A nanobody against a Chloroflexota peptidyl-prolyl isomerase

Let us begin with the surface that the binder covered. On one side lay a patch of aromatic and aliphatic side chains, bordered by backbone available for hydrogen bonding. On the other, an arginine led into a stretch of mostly small residues. This surface belonged to a peptidyl-prolyl cis-trans isomerase from a Chloroflexota bacterium, and the binder was a nanobody of 115 residues. All structures and changes in binding came from computation, not from experiment.

The target sequence was: MLFVSIVCLSVACTPTAGSPSHPARGAATPGIAIASPKVNASWASFATGADKPHRTTADGLQISDVETGSGTVARTGDLLTVRYIMWLSDARQADSSDASGSPFKFTLGTGMVIQGWEEGVPGMAVGGTRRLVIPPNLAYGDRGVANASGVYVVPPNTTLVFIVQLVSDAGAA

The starting nanobody was: QVQLQESGGGLVQPGGSLRLSCAASGSISSIAYMGWYRQPPGKQREWVATIALNGKLYYADSVKGRFAISRDNAKNTVYLQMNDLKPEDTAVYYCNAEKMVRSSWGQGTQVTVSS

The two are predicted to dock like this:
Amino acid sequence: MLFVSIVCLSVACTPTAGSPSHPARGAATPGIAIASPKVNASWASFATGADKPHRTTADGLQISDVETGSGTVARTGDLLTVRYIMWLSDARQADSSDASGSPFKFTLGTGMVIQGWEEGVPGMAVGGTRRLVIPPNLAYGDRGVANASGVYVVPPNTTLVFIVQLVSDAGAA
Amino acid sequence: QVQLQESGGGLVQPGGSLRLSCAASGSISSIAYMGWYRQPPGKQREWVATIALNGKLYYADSVKGRFAISRDNAKNTVYLQMNDLKPEDTAVYYCNAEKMVRSSWGQGTQVTVSS
């Protein structure tokens, strides 16, 4: 069995036209084989920040500030460095910056990351940590993410849980 | 980081065909999806087609049966074969690569369909 280091970026611009009633909780489909990551990150868990207050955006993103940072506040156009862990809604870990072996850098607000991050990261201060509960329409939609063997890393219609820690903000280029 | 370079755009008459190419370079290992979006004049960018790492293909309803996406893994190139082109297909076409949470974009290639 090939263990695949899966790094997948998705802008789920696919229409979720006529979003039907979804199963409660948006859980990963039972019985589907899920690719196992080679490295599990352990600096946070699926439950990290679940006890914190949250706000929910109009399109269904849940945002909780697990730790408020004290540094620069992330704004559109800033070059950010983050750490993150991604779990499926059934608490299986599916990805992390640790699995990639390097800091994750991106420019906020430019379409370089999934929509749930474009909406959920603005306003984080450096040193802060957010829990993001991202519905499928702001992540990988009804396509999911499959590896080359056809085994899912993220099943179709799966809500994701992220812990995102803002490590640095280099400002606008 | 992934760099994407589109080519193959141009002027074509209604009913005609074009093939767009998108060459990927840089940190291209483990790209999960490659695809095409388009921005018609005065409109927002809209999704067109996607090819997954496992070869599964996805199309917007407006292009099903007319457009075909394919990939040449040896060249790290994705193609969009566009047949039976209509004036409403006029747009700047952008290549996109998705590598887990990261999304990369090319600079775009113009397709104009006019008589």
């Amino acid at each position: 069995m090939l263990f695949v280091s899966i790094v997948c970026l998705s802008v789920a611009c696919t229409p979720t036209a006529g979003s039907p009633s979804h199963p409660a909780r948006g859980a990963a489909t039972p019985g589907i084989a899920i690719a196992s990551p080679k490295v599990n990150a352990s600096w946070a868990s699926f439950a990290t920040g679940a006890d914190k207050p949250h706000r929910t955006t109009a399109d269904g993103l849940q945002i909780s500030d697990v730790e408020t940072g004290s540094g620069t506040v992330a704004r559109t156009g800033d070059l950010l460095t983050v750490r993150y862990i991604m779990w499926l809604s059934d608490a299986r870990q599916a990805d992390s910056s640790d699995a990639s072996g390097s800091p994750f850098k991106f420019t906020l607000g430019t379409g370089m990351v999934i929509q749930g991050w474009e909406e959920g990261v603005p306003g984080m201060a450096v040193g802060g940590t957010r829990r993001l509960v991202i519905p499928p329409n702001l992540a990988y939609g009804d396509r999911g993410v499959a590896n080359a063997s056809g085994v899912y890393v993220v099943p179709p219609n799966t809500t994701l849980v992220f812990i995102v820690q803002l490590v640095s903000d280099a400002g606008a280029a | 980081q992934v760099q994407l370079q589109e080519s193959g755009g141009g002027l074509v008459q209604p009913g005609g065909s074009l093939r767009l190419s998108c060459a990927a370079s840089g940190s291209i290992s483990s790209i999960a999806y490659m695809g095409w979006y388009r921005q018609p004049p005065g409109k927002q960018r809209e999704w067109v087609a996607t090819i997954a790492l496992n070869g599964k293909l996805y199309y917007a309803d407006s292009v099903k049966g007319r457009f075909a996406i394919s990939r040449d893994n040896a060249k790290n190139t994705v193609y969009l074969q566009m047949n039976d082109l209509k004036p409403e297909d006029t747009a700047v076409y952008y290549c996109n690569a998705e590598k887990m949470v990261r999304s990369s974009w090319g600079q775009g290639t113009q397709v104009t369909v006019s008589s």

I will number residues sequentially along each chain, without an antibody scheme. At the start, the binder's CDR3 set Val101 among the target's aromatic rings, while binder Tyr33, Thr50, Tyr58 and Glu98 gathered around target Arg143. Each trial made a mutation in the best design so far, which I will call the template, and was compared with it.

Trial 1, R102W in CDR3, was predicted to impair binding. The binder's arginine had rested against target Phe104 and hydrogen-bonded to the backbone of target Lys105. With tryptophan, the nanobody could not be placed reliably, so losing that bond is only a possible explanation. Arginine stayed.

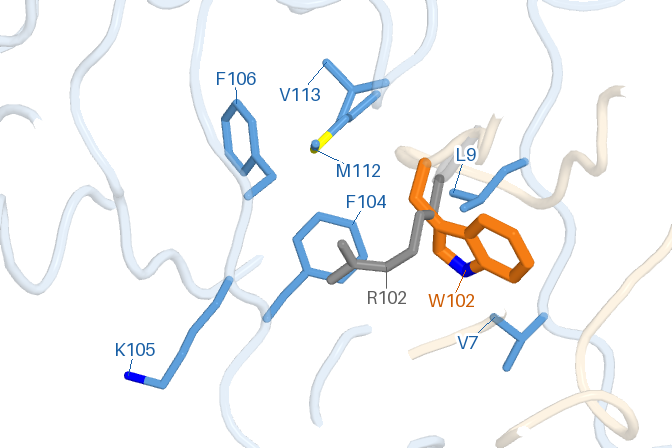
R102W, overlaid on the earlier pose, with the old side chain in gray, the new one in orange and target residues including Phe104 and Lys105 in blue. The close-ups each come from a single predicted structure, whose polar contacts are dashed; the text follows the consensus of the predictions, so the two can differ.

In trial 2, K99L reduced predicted binding. This CDR3 lysine had no consistent partner on the target, and the leucine variant gave no trustworthy binding arrangement. The contacts left the result unexplained, and the starting design remained the template.

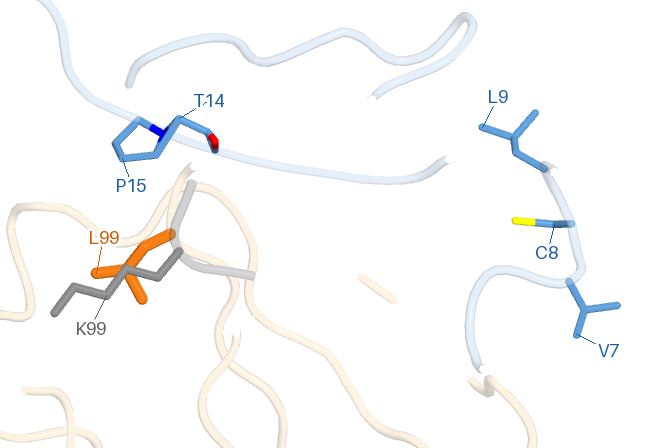
K99L, shown with target Val7, Cys8, Leu9, Thr14 and Pro15.

Trial 3 made Y33Q in CDR1, and predicted binding was greatly improved. Tyrosine had leaned on target Arg143 and Val145 and hydrogen-bonded to the backbone of Gly144 and Val145. Glutamine kept only the Gly144 bond, but the nanobody shifted. In its framework, Tyr37 gained a hydrogen bond to target Arg143 and Trp47 settled against the same residue, while binder Tyr58 gained a hydrogen bond to target Tyr152. Removing the bulky ring probably let the binder close around the arginine. Y33Q entered the template.

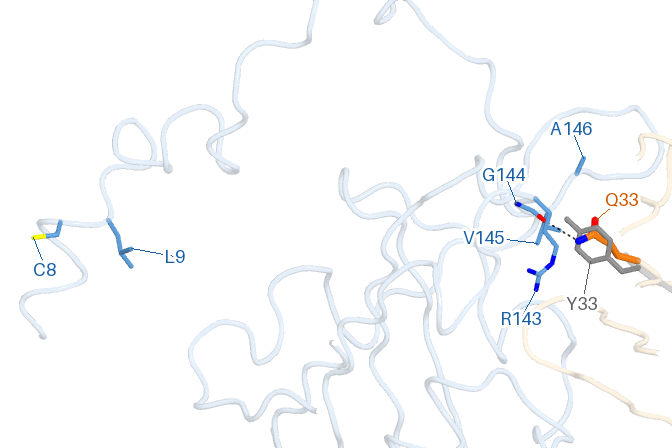
Y33Q, with target residues including Arg143, Gly144, Val145 and Ala146.

Trial 4, T50I in CDR2, was predicted to diminish binding sharply. Isoleucine touched target Arg143, as threonine had, but binder Tyr37 and Trp47 lost their contacts with that arginine, and binder Gln33 lost its bond to target Gly144. The larger, nonpolar side chain may have crowded its neighbors out of position. Threonine was retained.

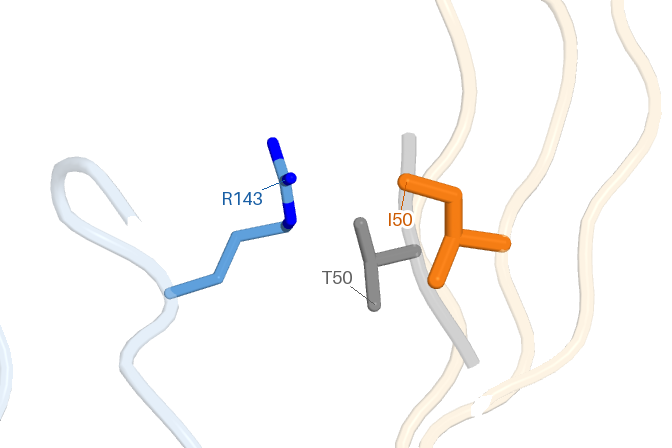
T50I, shown with target Arg143.

With Q33K in trial 5, predicted binding fell steeply. Glutamine had offered a neutral amide to the backbone of target Gly144, whereas lysine would bring a positive charge near target Arg143. Repulsion is plausible, although the modelled complex was too uncertain to show it. The template kept glutamine.

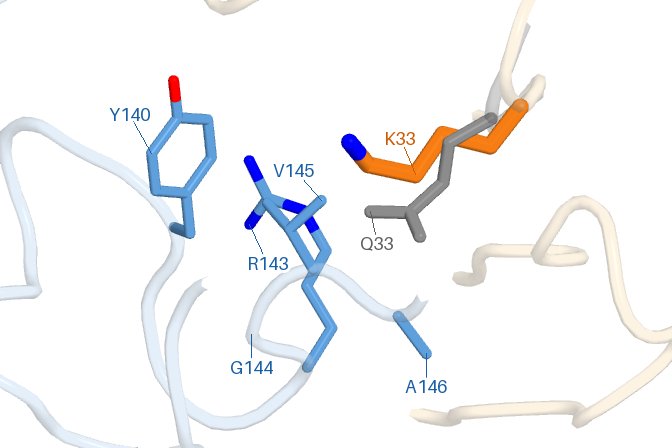
Q33K, overlaid on the earlier pose, with target Tyr140 and Arg143 through Ala146.

Trial 6, Y58F in CDR2, left predicted binding about the same. The ring still lay against target Arg143, but without a hydroxyl it could not hydrogen-bond to target Tyr152. Binder Trp47 also slipped off the arginine. The Tyr152 bond apparently contributed little, and the template did not change.

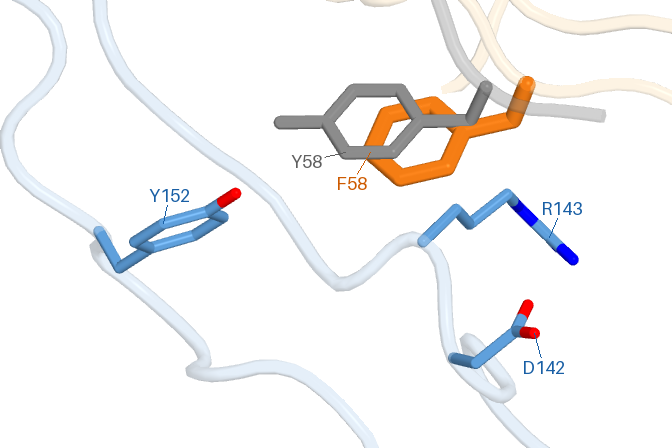
Y58F, with target Asp142, Arg143 and Tyr152.

In trial 7, L53G was predicted to impair binding severely. This CDR2 leucine had covered target Asn147 and Ala148, which glycine only grazed. Elsewhere, binder Asn54 came away from target Ala148, and binder Gln33 and Tyr37 lost their hydrogen bonds to the target. Leucine, which stayed, may therefore have helped brace this whole side of the interface.

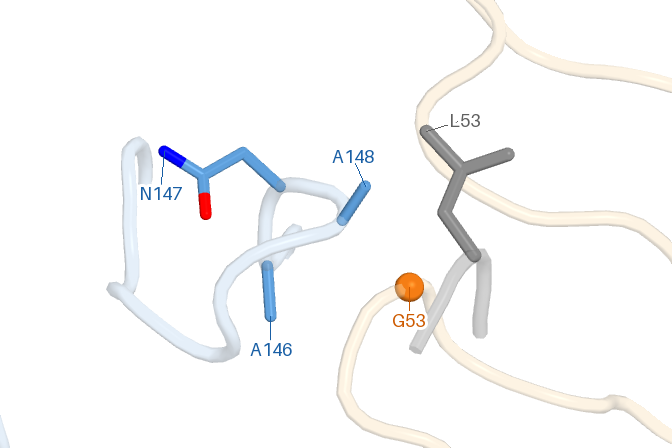
L53G, with target Ala146, Asn147 and Ala148.

Trial 8 brought Q33V, and predicted binding was much reduced. Valine's side chain could not hydrogen-bond to target Gly144 and scarcely reached Arg143. Binder Tyr37 and Trp47 let go of that arginine, and binder Tyr58 lost its bond to target Tyr152. So being smaller than tyrosine did not seem sufficient, and glutamine's reach and polar tip probably mattered too. The mutation was dropped.

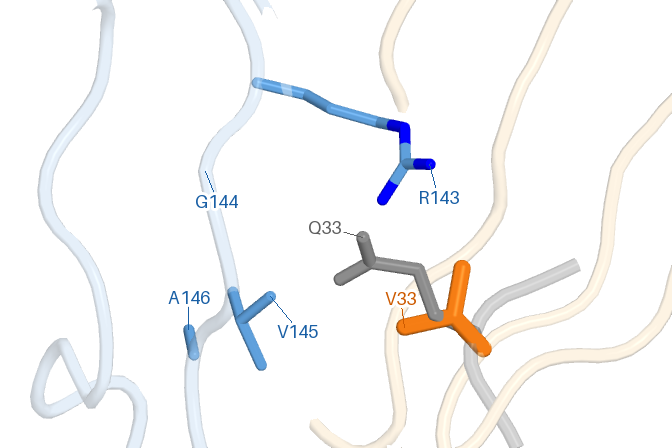
Q33V, shown with target Arg143 through Ala146.

Trial 9, L53T, was predicted to diminish binding. Threonine made only glancing contact with target Ala146, Asn147 and Ala148, and binder Asn54 again lost its packing against Ala148. A short, polar side chain seemed unable to fill leucine's space, so the template stood.

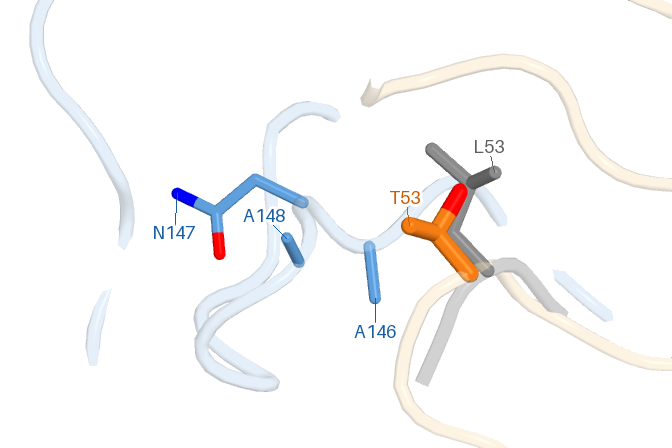
L53T, with the target stretch from Ala146 to Ala148.

In trial 10, R102V strongly reduced predicted binding. Valine preserved the contact with target Phe104 but not the hydrogen bond to the Lys105 backbone, and binder Asn54 drew away from target Ala148. This suggested that packing alone could not replace arginine's long, hydrogen-donating side chain. Arginine remained.

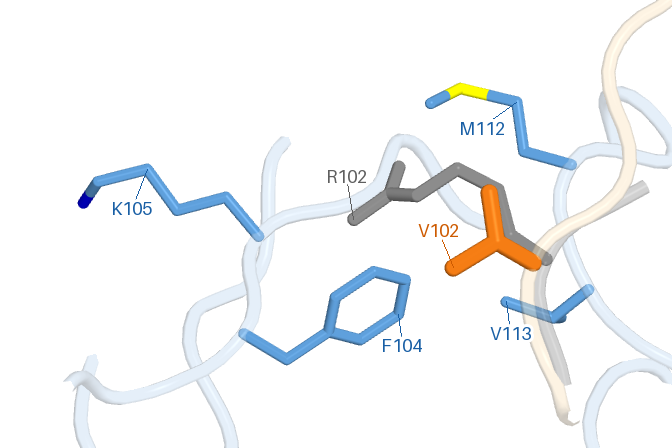
R102V, with target Phe104, Lys105, Met112 and Val113.

Trial 11, Y58H, was predicted to boost binding. Histidine stayed against target Arg143 and gave up the hydrogen bond to target Tyr152. Recall that phenylalanine had done the same without benefit. A smaller, more polar ring may have suited the site, but the contacts did not establish why. The template now carried Y33Q/Y58H.

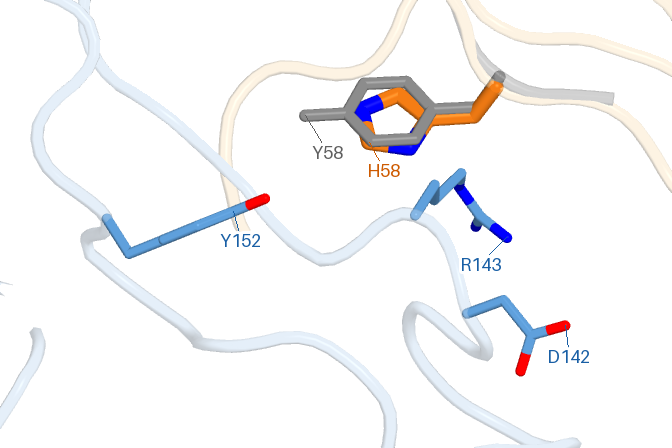
Y58H, shown with target Asp142, Arg143 and Tyr152.

Predicted binding was reduced by L53K in trial 12. Lysine held on to target Ala148 but no longer lay against Asn147, and a new contact between binder Gln33 and target Val145 did not compensate. Length alone seemed a poor substitute for leucine's branched, nonpolar shape, and leucine was kept.

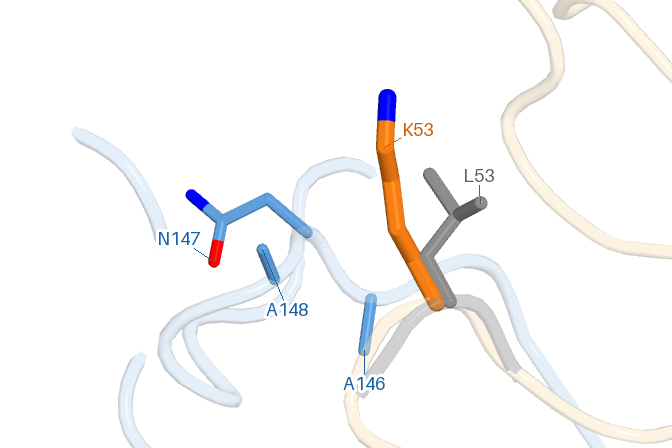
L53K, with target Ala146, Asn147 and Ala148.

Trial 13 made K56W in CDR2, and predicted binding was essentially unchanged. Lysine had merely brushed target Tyr152, while tryptophan spread across target Ala146, Gly150 and Tyr152. Why the broader contact brought no advantage was unclear, but it is a reminder that touching more surface need not help. The mutation was not carried forward.

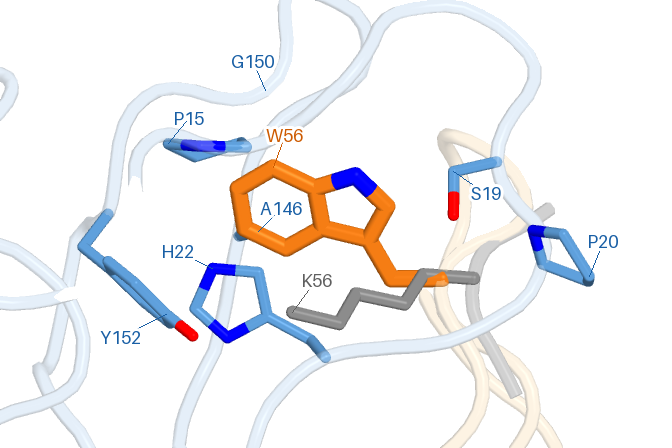
K56W, with target residues including Ala146, Gly150 and Tyr152.

In trial 14, S103Q in CDR3 was predicted to improve binding. Serine had formed a backbone-to-backbone hydrogen bond with target Met112. Glutamine preserved it and added packing along target Met112, Val113 and Ile114, while binder Val101 gained contact with Val113. The longer side chain probably offered its methylene groups to this nonpolar loop without disturbing the backbone pairing. The template became Y33Q/Y58H/S103Q.

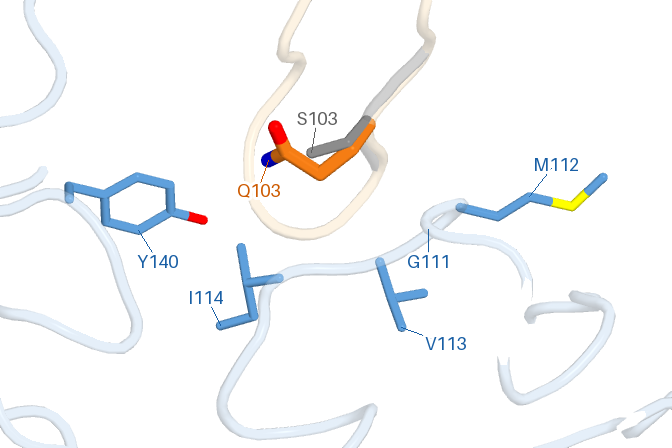
S103Q, with target Gly111 through Ile114 and Tyr140.

Trial 15, N54T in CDR2, reduced predicted binding. Asparagine had fitted against target Ala148 and Gly150, whereas threonine only skimmed that stretch. Binder Lys56 gained a hydrogen bond to target Tyr152, evidently not enough to offset the loss. Branching close to the backbone may have fitted this turn poorly, and asparagine stayed.

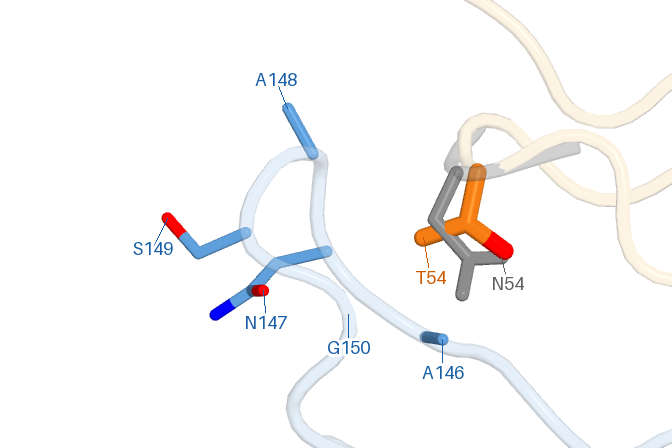
N54T, shown with target Ala146 through Gly150.

With V101L in trial 16, predicted binding hardly moved. Like valine, leucine sat among target Tyr84, Phe104, Trp117 and Phe162, and its backbone kept the hydrogen bonds to target Ile114 and Tyr140. It traded packing against target Val113 for Ile114. The aromatic pocket appeared to accept either aliphatic side chain, and the template kept valine.

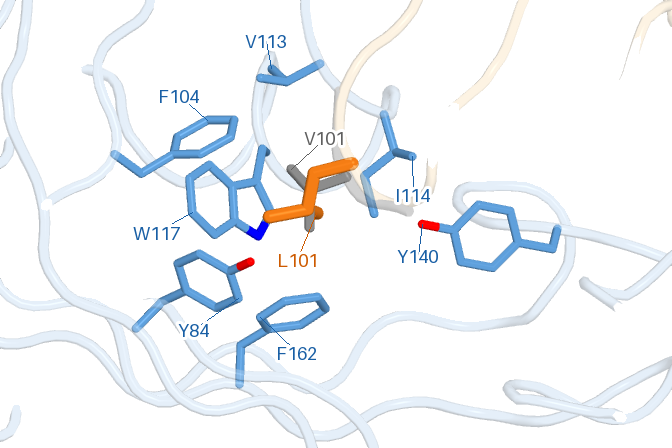
V101L, with target residues including Tyr84, Phe104, Ile114, Trp117 and Phe162.

Trial 17, R102P, was predicted to impair binding greatly. Proline still met target Phe104 but, like valine at this position, lacked the bond to the Lys105 backbone. Neighboring binder Val101 also lost its contact with Phe104, perhaps because proline constrained the shape of CDR3. The template was unchanged.

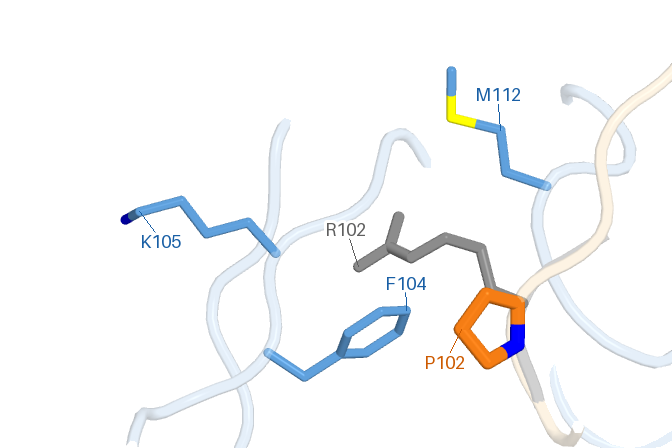
R102P, with target Phe104, Lys105 and Met112.

In trial 18, Q33Y restored the starting residue, and predicted binding was greatly reduced. Tyrosine again pressed against target Arg143 and Val145, now bonding to the backbone of Ala146 instead of Gly144. Meanwhile, binder Tyr37 lost its bond to target Arg143, and binder Leu53 and Asn54 parted from target Asn147 and Gly150, respectively. The ring seemed to make its own contacts at its neighbors' expense. Glutamine stayed.

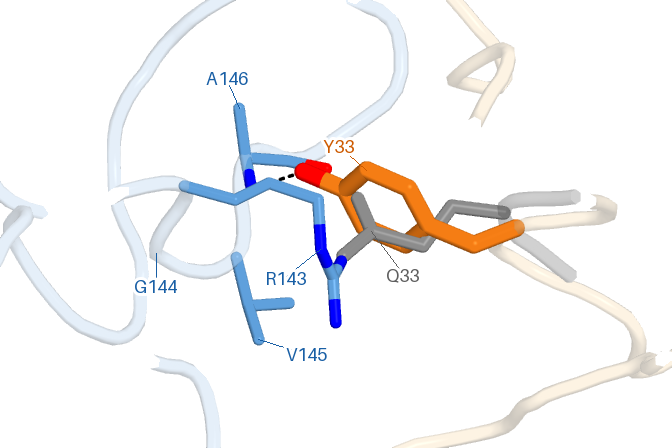
Q33Y, with target Arg143, Gly144, Val145 and Ala146.

The best design overall was therefore Y33Q/Y58H/S103Q. Its predicted binding was greatly improved over the start, and its interface was modelled with confidence.

Its sequence was: QVQLQESGGGLVQPGGSLRLSCAASGSISSIAQMGWYRQPPGKQREWVATIALNGKLHYADSVKGRFAISRDNAKNTVYLQMNDLKPEDTAVYYCNAEKMVRQSWGQGTQVTVSS

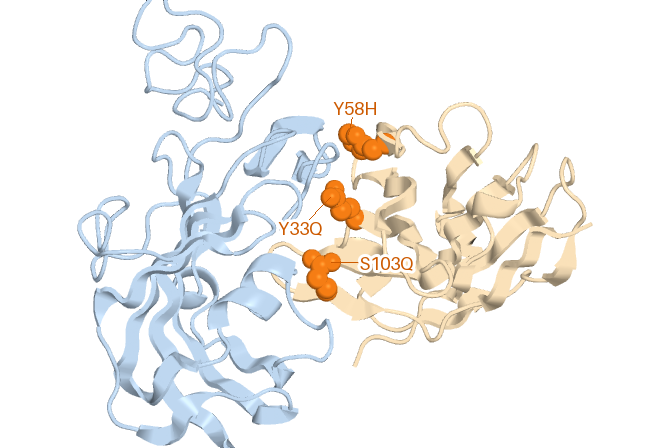
The whole final complex, with the target in pale blue, the binder in pale orange and the Y33Q/Y58H/S103Q side chains as orange spheres.

So what did this target want from a binder? Around target Arg143, the predictions favored a close-fitting cradle: a salt bridge from binder Glu98, a hydrogen bond from Tyr37, and packing from Trp47, Thr50 and His58. They preferred the small, polar histidine ring at binder position 58 and a slender, neutral glutamine at 33, able to reach the backbone of target Gly144. Nearby, they favored the binder's nonpolar Leu53 and the amide of its Asn54 against the target stretch from Asn147 to Gly150.

In the binder's CDR3, the predictions favored valine or leucine at 101 for the aromatic pocket, arginine at 102 to reach the backbone of target Lys105, and glutamine at 103 to lie along target Met112 through Ile114. Binder Met100 and Trp105 also contacted the target, though, like Tyr37, Trp47 and Glu98, they were never varied. The choices to avoid in the binder, by these predictions, were tyrosine, valine or lysine at 33, isoleucine at 50, short or charged replacements at 53, threonine at 54, leucine at 99, and tryptophan, valine or proline in place of the arginine at 102.